Recognizing an acidic, partly oily surface on a Streptomyces DUF7718 protein

A surface that mixes carboxylates with hydrophobic groups poses a double problem: a partner must cover the oily parts without stranding the charges away from water. The DUF7718 domain-containing protein from Streptomyces presents such a site, formed by strands and a neighboring helix, and the binder here is a helical miniprotein of 73 residues. Every structure and effect described is a prediction, and no binding measurement is involved.

Target sequence: MANNGGKGRKLANMGVAPKPPLYSPPTVPPADEVDYAMDLDGENKLYVRLRTYRGRIVDFAIMQRTLLYERWEEIARIDCCGGTIHRHLFSRDGEILLDHDLIRDIPHGEGSWAVVDDGYLPALDELQERWESNLRRWRDGR

Starting binder: MFEELQREISKHGGPMYPLAKRILEAAWPRVERLARRIGSPEERERFLGKNLQNLQEAFGRVRPRQEAKAAAQ

This is the structural model for those sequences.
């Protein structure tokens, strides 16, 4: 291959900057992980996973789970995977009924940690407000 | 009950204490809001105790023996 392209910067750029990579939490060193449960009642809980780095929440997942027989089944989740804060809803059969329903984009680079850190409590509040409706939907097979 | 949780965590916290404190200060009022919906005082007390234990397990140095046993099953 002759890199004689000398034209590696394509003329089709038309003033559009290269697309930045998607946000991801720090990996070197890895962020610390903190997990806790918030029981909703005896058979339902929110499971909260946080990743923390330099005094900030840089990643989170909040999962609504219900006890079915002897297993905890996932009903709903809000998480930060894939560069956005978004919702998932699951069916009783584990199918994804709502996938990556956008709450907020996480910018790459400056400001990203603040968006994640600011997004954690509203996400917790949403699931805490909706958990009974989510459970009813799930139990009804929807 | 919250003040005791805060004191317990501060005894064991290190560089992570300010973040742990912030997370706990946000979580506990939300637990209390859930507890207000429980009519039975006995059940409400048990609910608050279990949620306090969950938070202590995550952020404190006291480790519940029951969690380790349950995780093994």
């Amino acid at each position: 291959m002759a890199n004689n392209g000398g034209k590696g910067r394509k003329l089709a750029n038309m003033g559009v900057a290269p697309k930045p990579p998607l946000y991801s939490p720090p990996t070197v060193p890895p962020a610390d992980e903190v997990d806790y449960a918030m029981d909703l009642d005896g058979e339902n809980k929110l499971y909260v996973r946080l990743r923390t780095y330099r005094g900030r929440i840089v990643d989170f997942a909040i999962m609504q789970r219900t006890l079915l027989y002897e297993r905890w089944e996932e009903i709903a989740r809000i998480d930060c995977c894939g560069g956005t804060i978004h919702r998932h809803l699951f069916s009783r059969d584990g199918e994804i009924l709502l996938d990556h329903d956008l709450i907020r984009d996480i910018p790459h680079g400056e400001g990203s940690w603040a968006v994640v850190d600011d997004g954690y409590l509203p996400a917790l509040d949403e699931l805490q407000e909706r958990w009974e409706s989510n459970l009813r939907r799930w139990r009804d097979g929807r | 009950m919250f003040e005791e949780l805060q004191r317990e965590i501060s005894k064991h916290g290190g560089p992570m204490y300010p973040l742990a404190k912030r997370i706990l200060e946000a979580a506990w009022p939300r637990v209390e809001r859930l507890a207000r919906r429980i009519g039975s005082p006995e059940e409400r007390e048990r609910f608050l105790g279990k949620n306090l234990q969950n938070l202590q397990e995550a952020f404190g140095r006291v480790r519940p023996r029951q969690e380790a046993k349950a995780a093994a099953q």

Initially, the binder's second helix reaches the target's helix around Leu121 and Asp125, while its third follows the target strand from Val34 to Leu40. Each variant makes two swaps in the binder and is compared with the parent sequence, the best design so far.

Arg30→Gly with Arg33→Met is predicted to diminish binding greatly. Both arginines, in the second helix, pair with target Asp125 and hydrogen-bond to Gln128, and Arg30 also lies against Met38 and Leu124. The variant has no reliably modelled binding mode. Losing both charges, along with the packing of Arg30, is a plausible cause, and glycine may also loosen the helix.

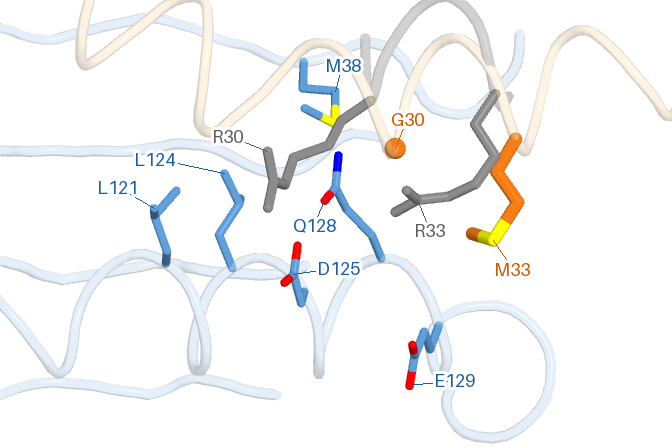
Arg30→Gly and Arg33→Met near target Met38, Leu124, Asp125 and Gln128, with old side chains gray, new ones orange and target residues blue. Dashes in these pictures mark polar contacts in a single prediction; the text counts only contacts that most of the models share.

With Pro64→Ala and Gln66→Met, predicted affinity increases. Neither third-helix position has a lasting contact beforehand, and afterward Met66 only grazes target Asp32. Elsewhere, binder Met16, Leu19 and Ile23 gain packing on target Thr52, Arg56 and Val34, respectively, while binder Phe59 leaves Val34. Removing a proline may regularize the helix and reseat the binder, though neither swap is tested alone. This variant becomes the parent sequence.

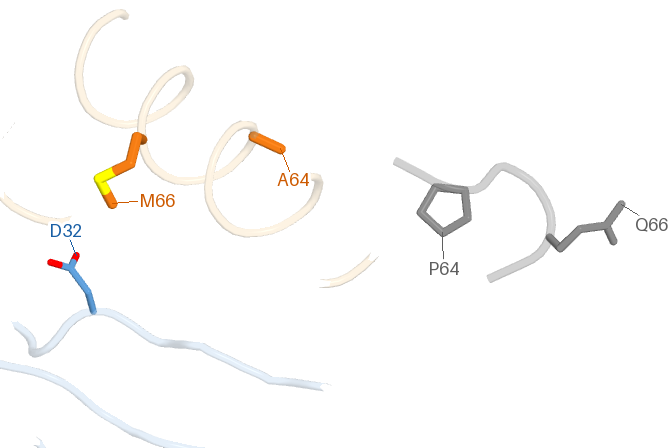
Pro64→Ala and Gln66→Met near target Asp32, with the old binder superimposed on the new pose.

The variant carrying Met16→Ile and Leu24→Gln is expected to be a weaker binder. In the second helix, Met16 rests on target Asp32, Val34 and Thr52, and Leu24 brushes Tyr36; neither replacement keeps a steady contact. Neighboring binder residues shift, with Leu19 leaving target Gly55 and Arg56 for Val34. The loss could come from either swap or from this rearrangement, and the parent stays.

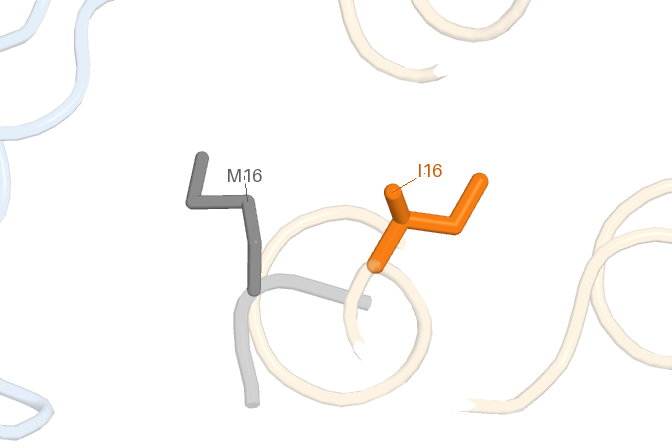
Met16→Ile, with the old binder superimposed on the new pose and no target residue near enough to draw.

Arg33→Glu with Lys50→Arg leaves predicted affinity about the same, so the parent is kept. Arg50, in the third helix, preserves the lysine's salt bridge to target Asp39. Glu33 gives up the bridge to Asp125 and merely skims Gln128. Tolerance of this charge reversal suggests that the earlier double arginine loss owed more to position 30.

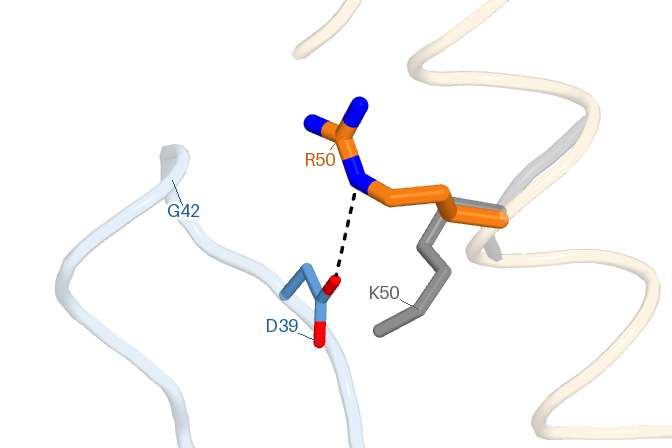
Lys50→Arg beside target Asp39 and Gly42.

Asn54→His and Leu55→Phe, neighbors in the third helix, also bring little predicted change and are not retained. Histidine keeps the packing on target Ala37 and the hydrogen bond to Asp39, but loses the asparagine's bond to the Ala37 backbone. Phenylalanine covers target Tyr36 as leucine does, so a larger hydrophobic group appears to fit.

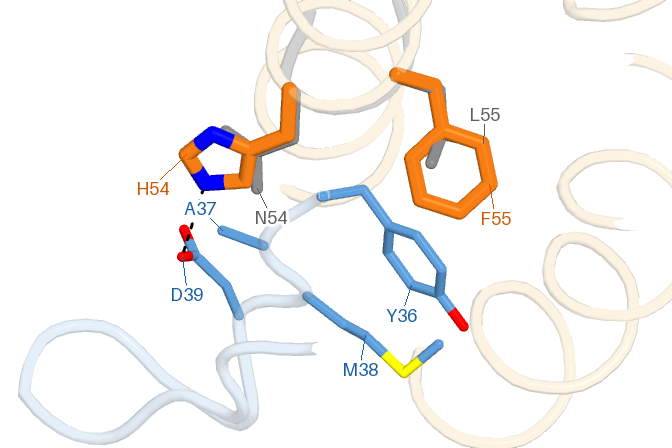
Asn54→His and Leu55→Phe along target Tyr36, Ala37, Met38 and Asp39.

For Lys50→Arg with Arg65→Glu, predicted affinity is essentially level, and the parent stands. Position 50 again holds target Asp39. Arg65, late in the third helix, forms salt bridges with target Glu33 and Asp35, whereas Glu65 loses them and sits near the like charge of Asp32. Water may screen these charges enough to limit the cost.

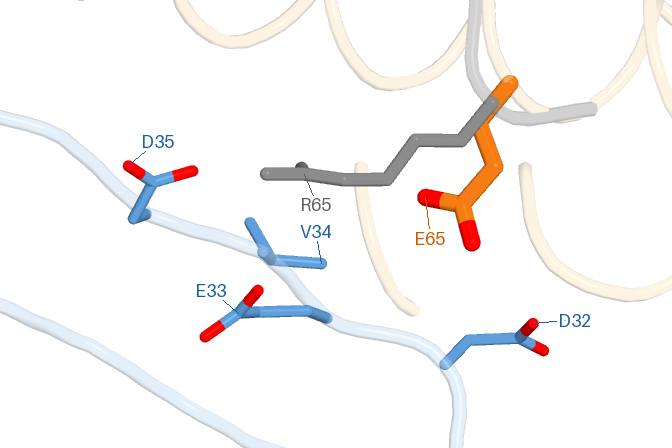
Arg65→Glu near target Asp32, Glu33, Val34 and Asp35.

Met16→Glu with Val62→Phe is predicted to boost binding. Glu16 abandons the methionine's packing and approaches target Asp32, a pairing of like charges that offers no evident benefit. Phe62, in the third helix, packs on target Val34 as valine did, and binder Met66 now settles against Asp32. The larger ring may bury Val34 more fully, but the two swaps cannot be credited separately. Both enter the parent sequence.

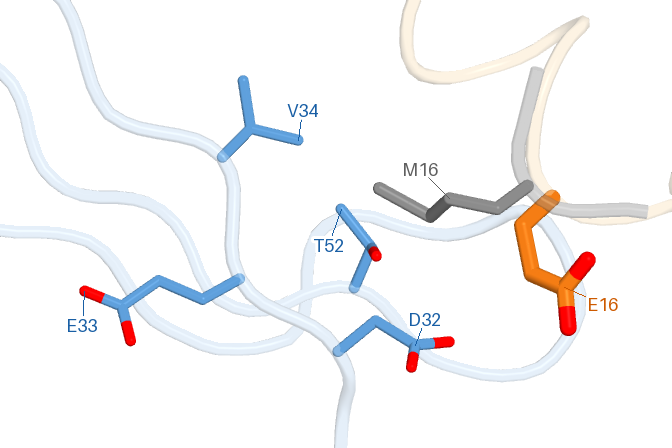
Met16→Glu near target Asp32, Glu33, Val34 and Thr52.

With Leu55→Asn and Ala58→Gln, predicted affinity is much lower, and the pair is dropped. Both original side chains give target Tyr36 a nonpolar cover. Asn55 scarcely reaches the ring, while Gln58 stays against it and adds a hydrogen bond to the target's Asp35 backbone. That bond apparently cannot repay the lost hydrophobic cover or any crowding at position 58.

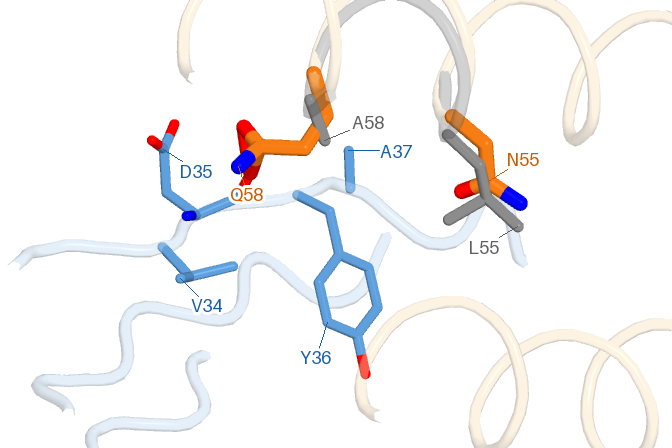
Leu55→Asn and Ala58→Gln beside target Asp35, Tyr36 and Ala37.

Ala26→Tyr with Asn51→His is expected to make a far weaker binder, leaving the parent in place. Tyr26, in the second helix, still meets target Leu121. His51, in the third, keeps the hydrogen bond to the target's Asp39 backbone and also touches Met38. However, binder Arg30, Phe47 and Asn54 lose packing on target Leu121, Leu40 and Ala37, respectively, suggesting that the added bulk props the surfaces apart.

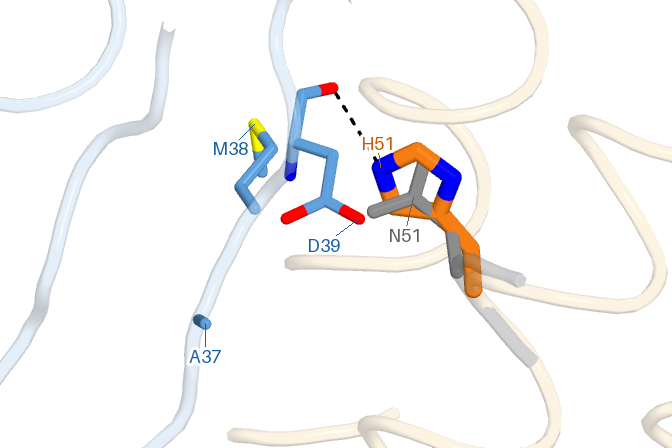
Asn51→His against target Ala37, Met38 and Asp39.

Leu24→Phe and Pro29→Ala have almost no net predicted effect and are set aside. Phe24 extends the leucine's faint touch on target Tyr36 into packing on both Tyr36 and Val34, while position 29 stays out of contact. Binder Leu34 meanwhile leaves target Leu40, and binder Arg37 leaves Glu132, so gains and losses may cancel.

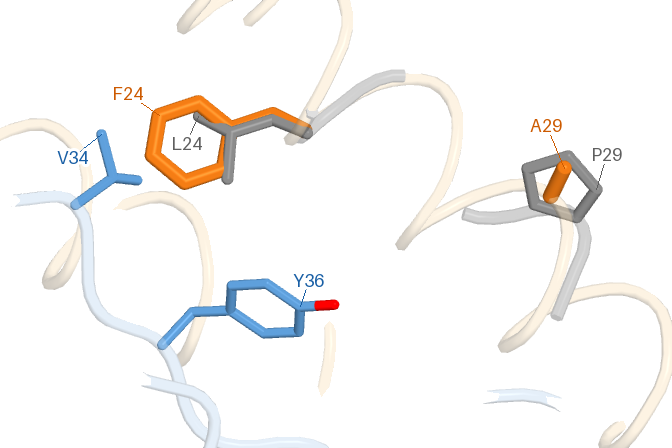
Leu24→Phe and Pro29→Ala, with target Val34 and Tyr36.

Leu19→Met with Arg22→Lys, both in the second helix, leaves predicted binding similar and the parent unchanged. Methionine keeps the leucine's contacts with target Thr52, Gly55 and Ile57, though not Arg56. Lys22 fails to keep the salt bridge to target Asp117, which thus seems to contribute little.

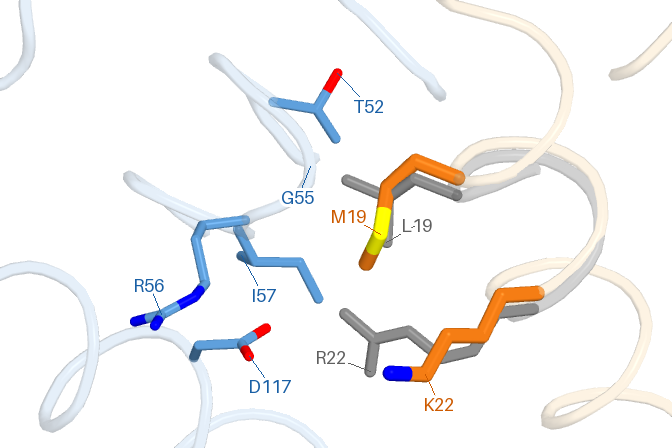
Leu19→Met and Arg22→Lys near target Thr52, Gly55, Ile57 and Asp117.

On making Asn51→Lys and Lys69→Tyr, predicted affinity decreases sharply, and neither swap is kept. In the parent, Asn51 hydrogen-bonds to the target's Asp39 backbone and Lys69 pairs with Asp32. The variant yields no trustworthy pose to inspect. As with histidine, a larger residue may fit poorly at position 51, although the lost salt bridge could also matter.

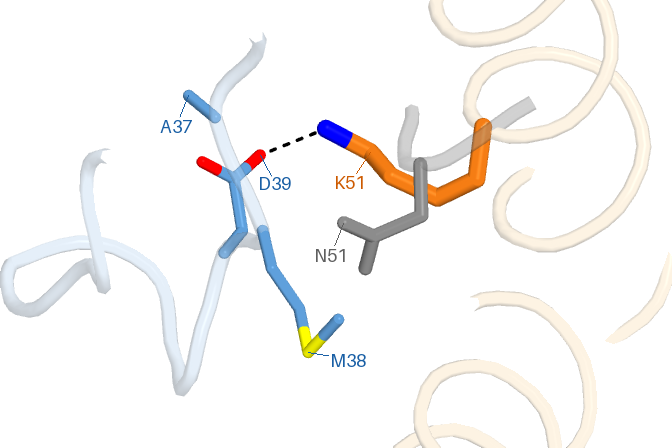
Asn51→Lys with target Ala37, Met38 and Asp39.

Arg61→Lys with Arg65→Gln is predicted to bind about as well as the parent, which remains. Both third-helix arginines pair with target Asp35, and Arg61 also bonds to its backbone. Lys61 makes no lasting contact, while Gln65 preserves a hydrogen bond to the target's Glu33 backbone and packs on Asp32 and Glu33. The bridges to Asp35 appear dispensable.

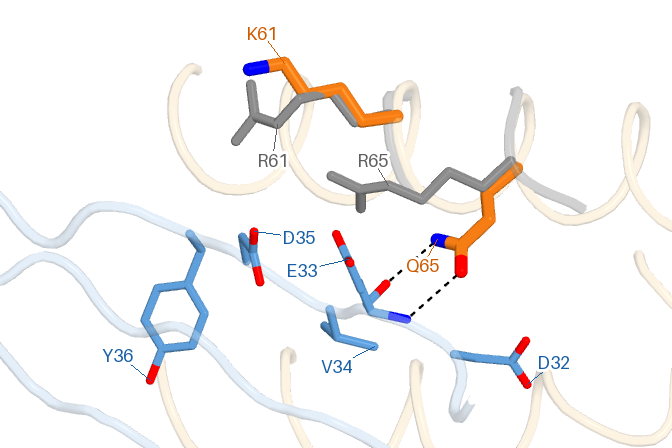
Arg61→Lys and Arg65→Gln along the target stretch from Asp32 to Tyr36.

Ile23→Leu with Arg65→Glu is predicted to diminish binding and is not adopted. Leu23, in the second helix, keeps the isoleucine's packing on target Val34, Leu50 and Ile57 and adds Tyr120. Glu65 again loses Asp35 and nears Asp32, and binder Lys50 releases target Asp39. Since Glu65 was tolerated earlier, the altered shape at position 23 is suspect, but that parent lacked Glu16, so accumulating negative charge is another possibility.

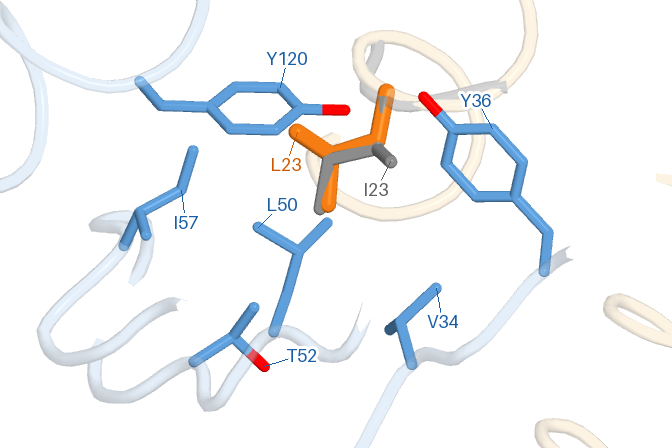
Ile23→Leu among target Val34, Leu50, Ile57 and Tyr120.

With Leu19→Gln and Leu34→Ala, predicted affinity hardly moves, and the parent continues. Gln19 holds target Thr52 and Gly55 but releases Arg56 and Ile57. Ala34, late in the second helix, loses target Met38 and Leu40 and only brushes Gln128. The contacts do not explain why shedding this packing costs so little.

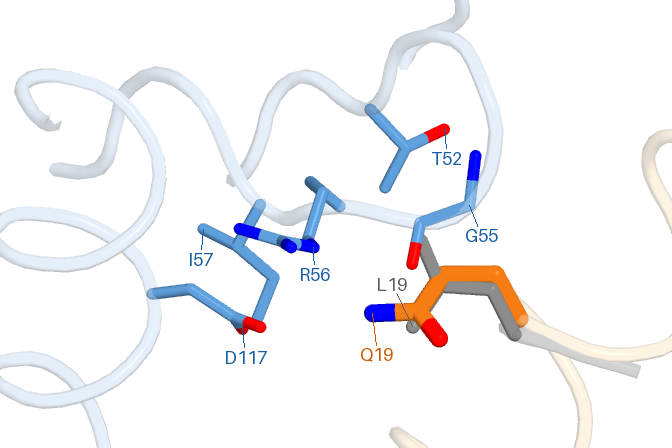
Leu19→Gln near target Thr52, Gly55, Arg56 and Ile57.

Arg22→Lys with Phe59→Tyr makes no appreciable predicted difference and is not carried forward. The bridge to target Asp117 again disappears without evident cost, and neither ring at position 59, in the third helix, steadily touches the target.

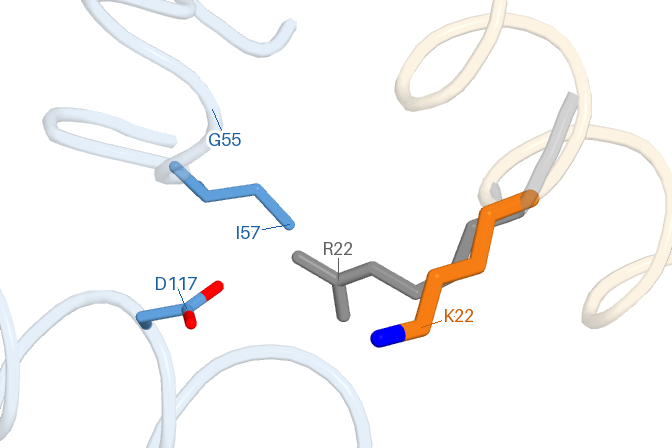
Arg22→Lys near target Gly55, Ile57 and Asp117.

For Ala26→Pro with Leu55→Phe, predicted affinity is lower, so the parent is retained. The new residues keep the contacts with target Leu121 and Tyr36, respectively, while binder Arg22 and Ile23 gain hydrogen bonds to target Gly55 and Tyr120. Because Phe55 was tolerated before, proline is the likelier cause: lacking an amide hydrogen, it may distort the second helix.

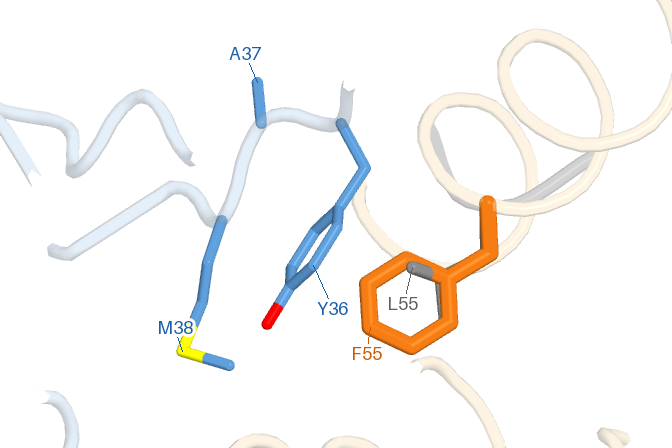
Leu55→Phe beside target Tyr36, Ala37 and Met38.

Arg37→Leu with Lys50→Gln leaves predicted affinity nearly unchanged and does not replace the parent. Leu37, in the second helix, loses the salt bridge to target Glu132, and Gln50 trades the bridge to Asp39 for a glancing touch. These ion pairs may barely repay the cost of displacing water.

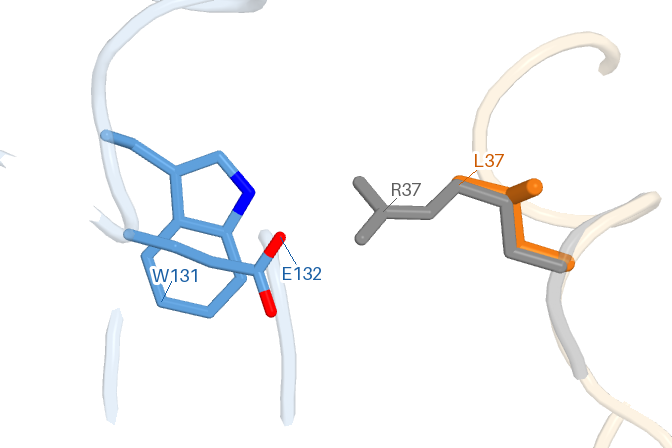
Arg37→Leu near target Trp131 and Glu132.

The best design carries Met16→Glu, Val62→Phe, Pro64→Ala and Gln66→Met. Its interface is confidently modelled, and it is expected to be a much stronger binder than the starting sequence.

Final binder: MFEELQREISKHGGPEYPLAKRILEAAWPRVERLARRIGSPEERERFLGKNLQNLQEAFGRFRARMEAKAAAQ

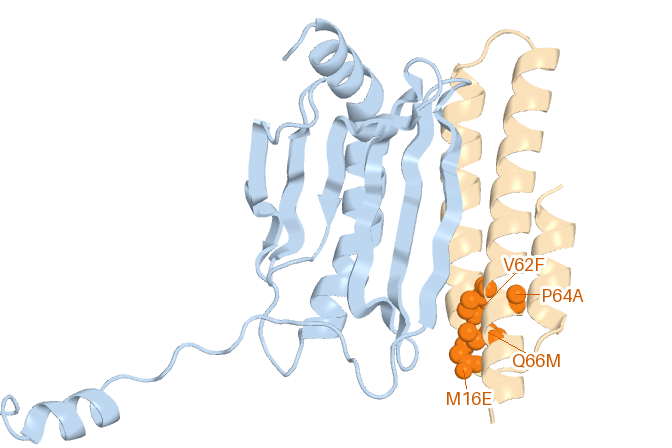
The final complex, with the target pale blue, the binder pale orange and side chains that differ from the start as orange spheres.

With the caution that every swap was paired, the predictions favor close nonpolar packing supported by a few well-placed polar groups. Target Tyr36 appears to want leucine or phenylalanine at binder position 55 and alanine at 58. Target Val34 is well served by binder Ile23 and Phe62, and target Leu121 by the small Ala26. Binder Arg30 seems important for joining a salt bridge to target Asp125 with packing on Leu124, as does the compact Asn51 for bonding to the target's Asp39 backbone.

The predictions disfavor bulk at binder positions 26 and 51, proline at 26, glycine at 30 and polar replacements over target Tyr36. Despite the target's acidity, the salt bridges from binder positions 22, 33, 37, 50, 61 and 65 can each be lost in some variant with little predicted cost, so shape and hydrophobic fit appear to matter more than pairing every carboxylate.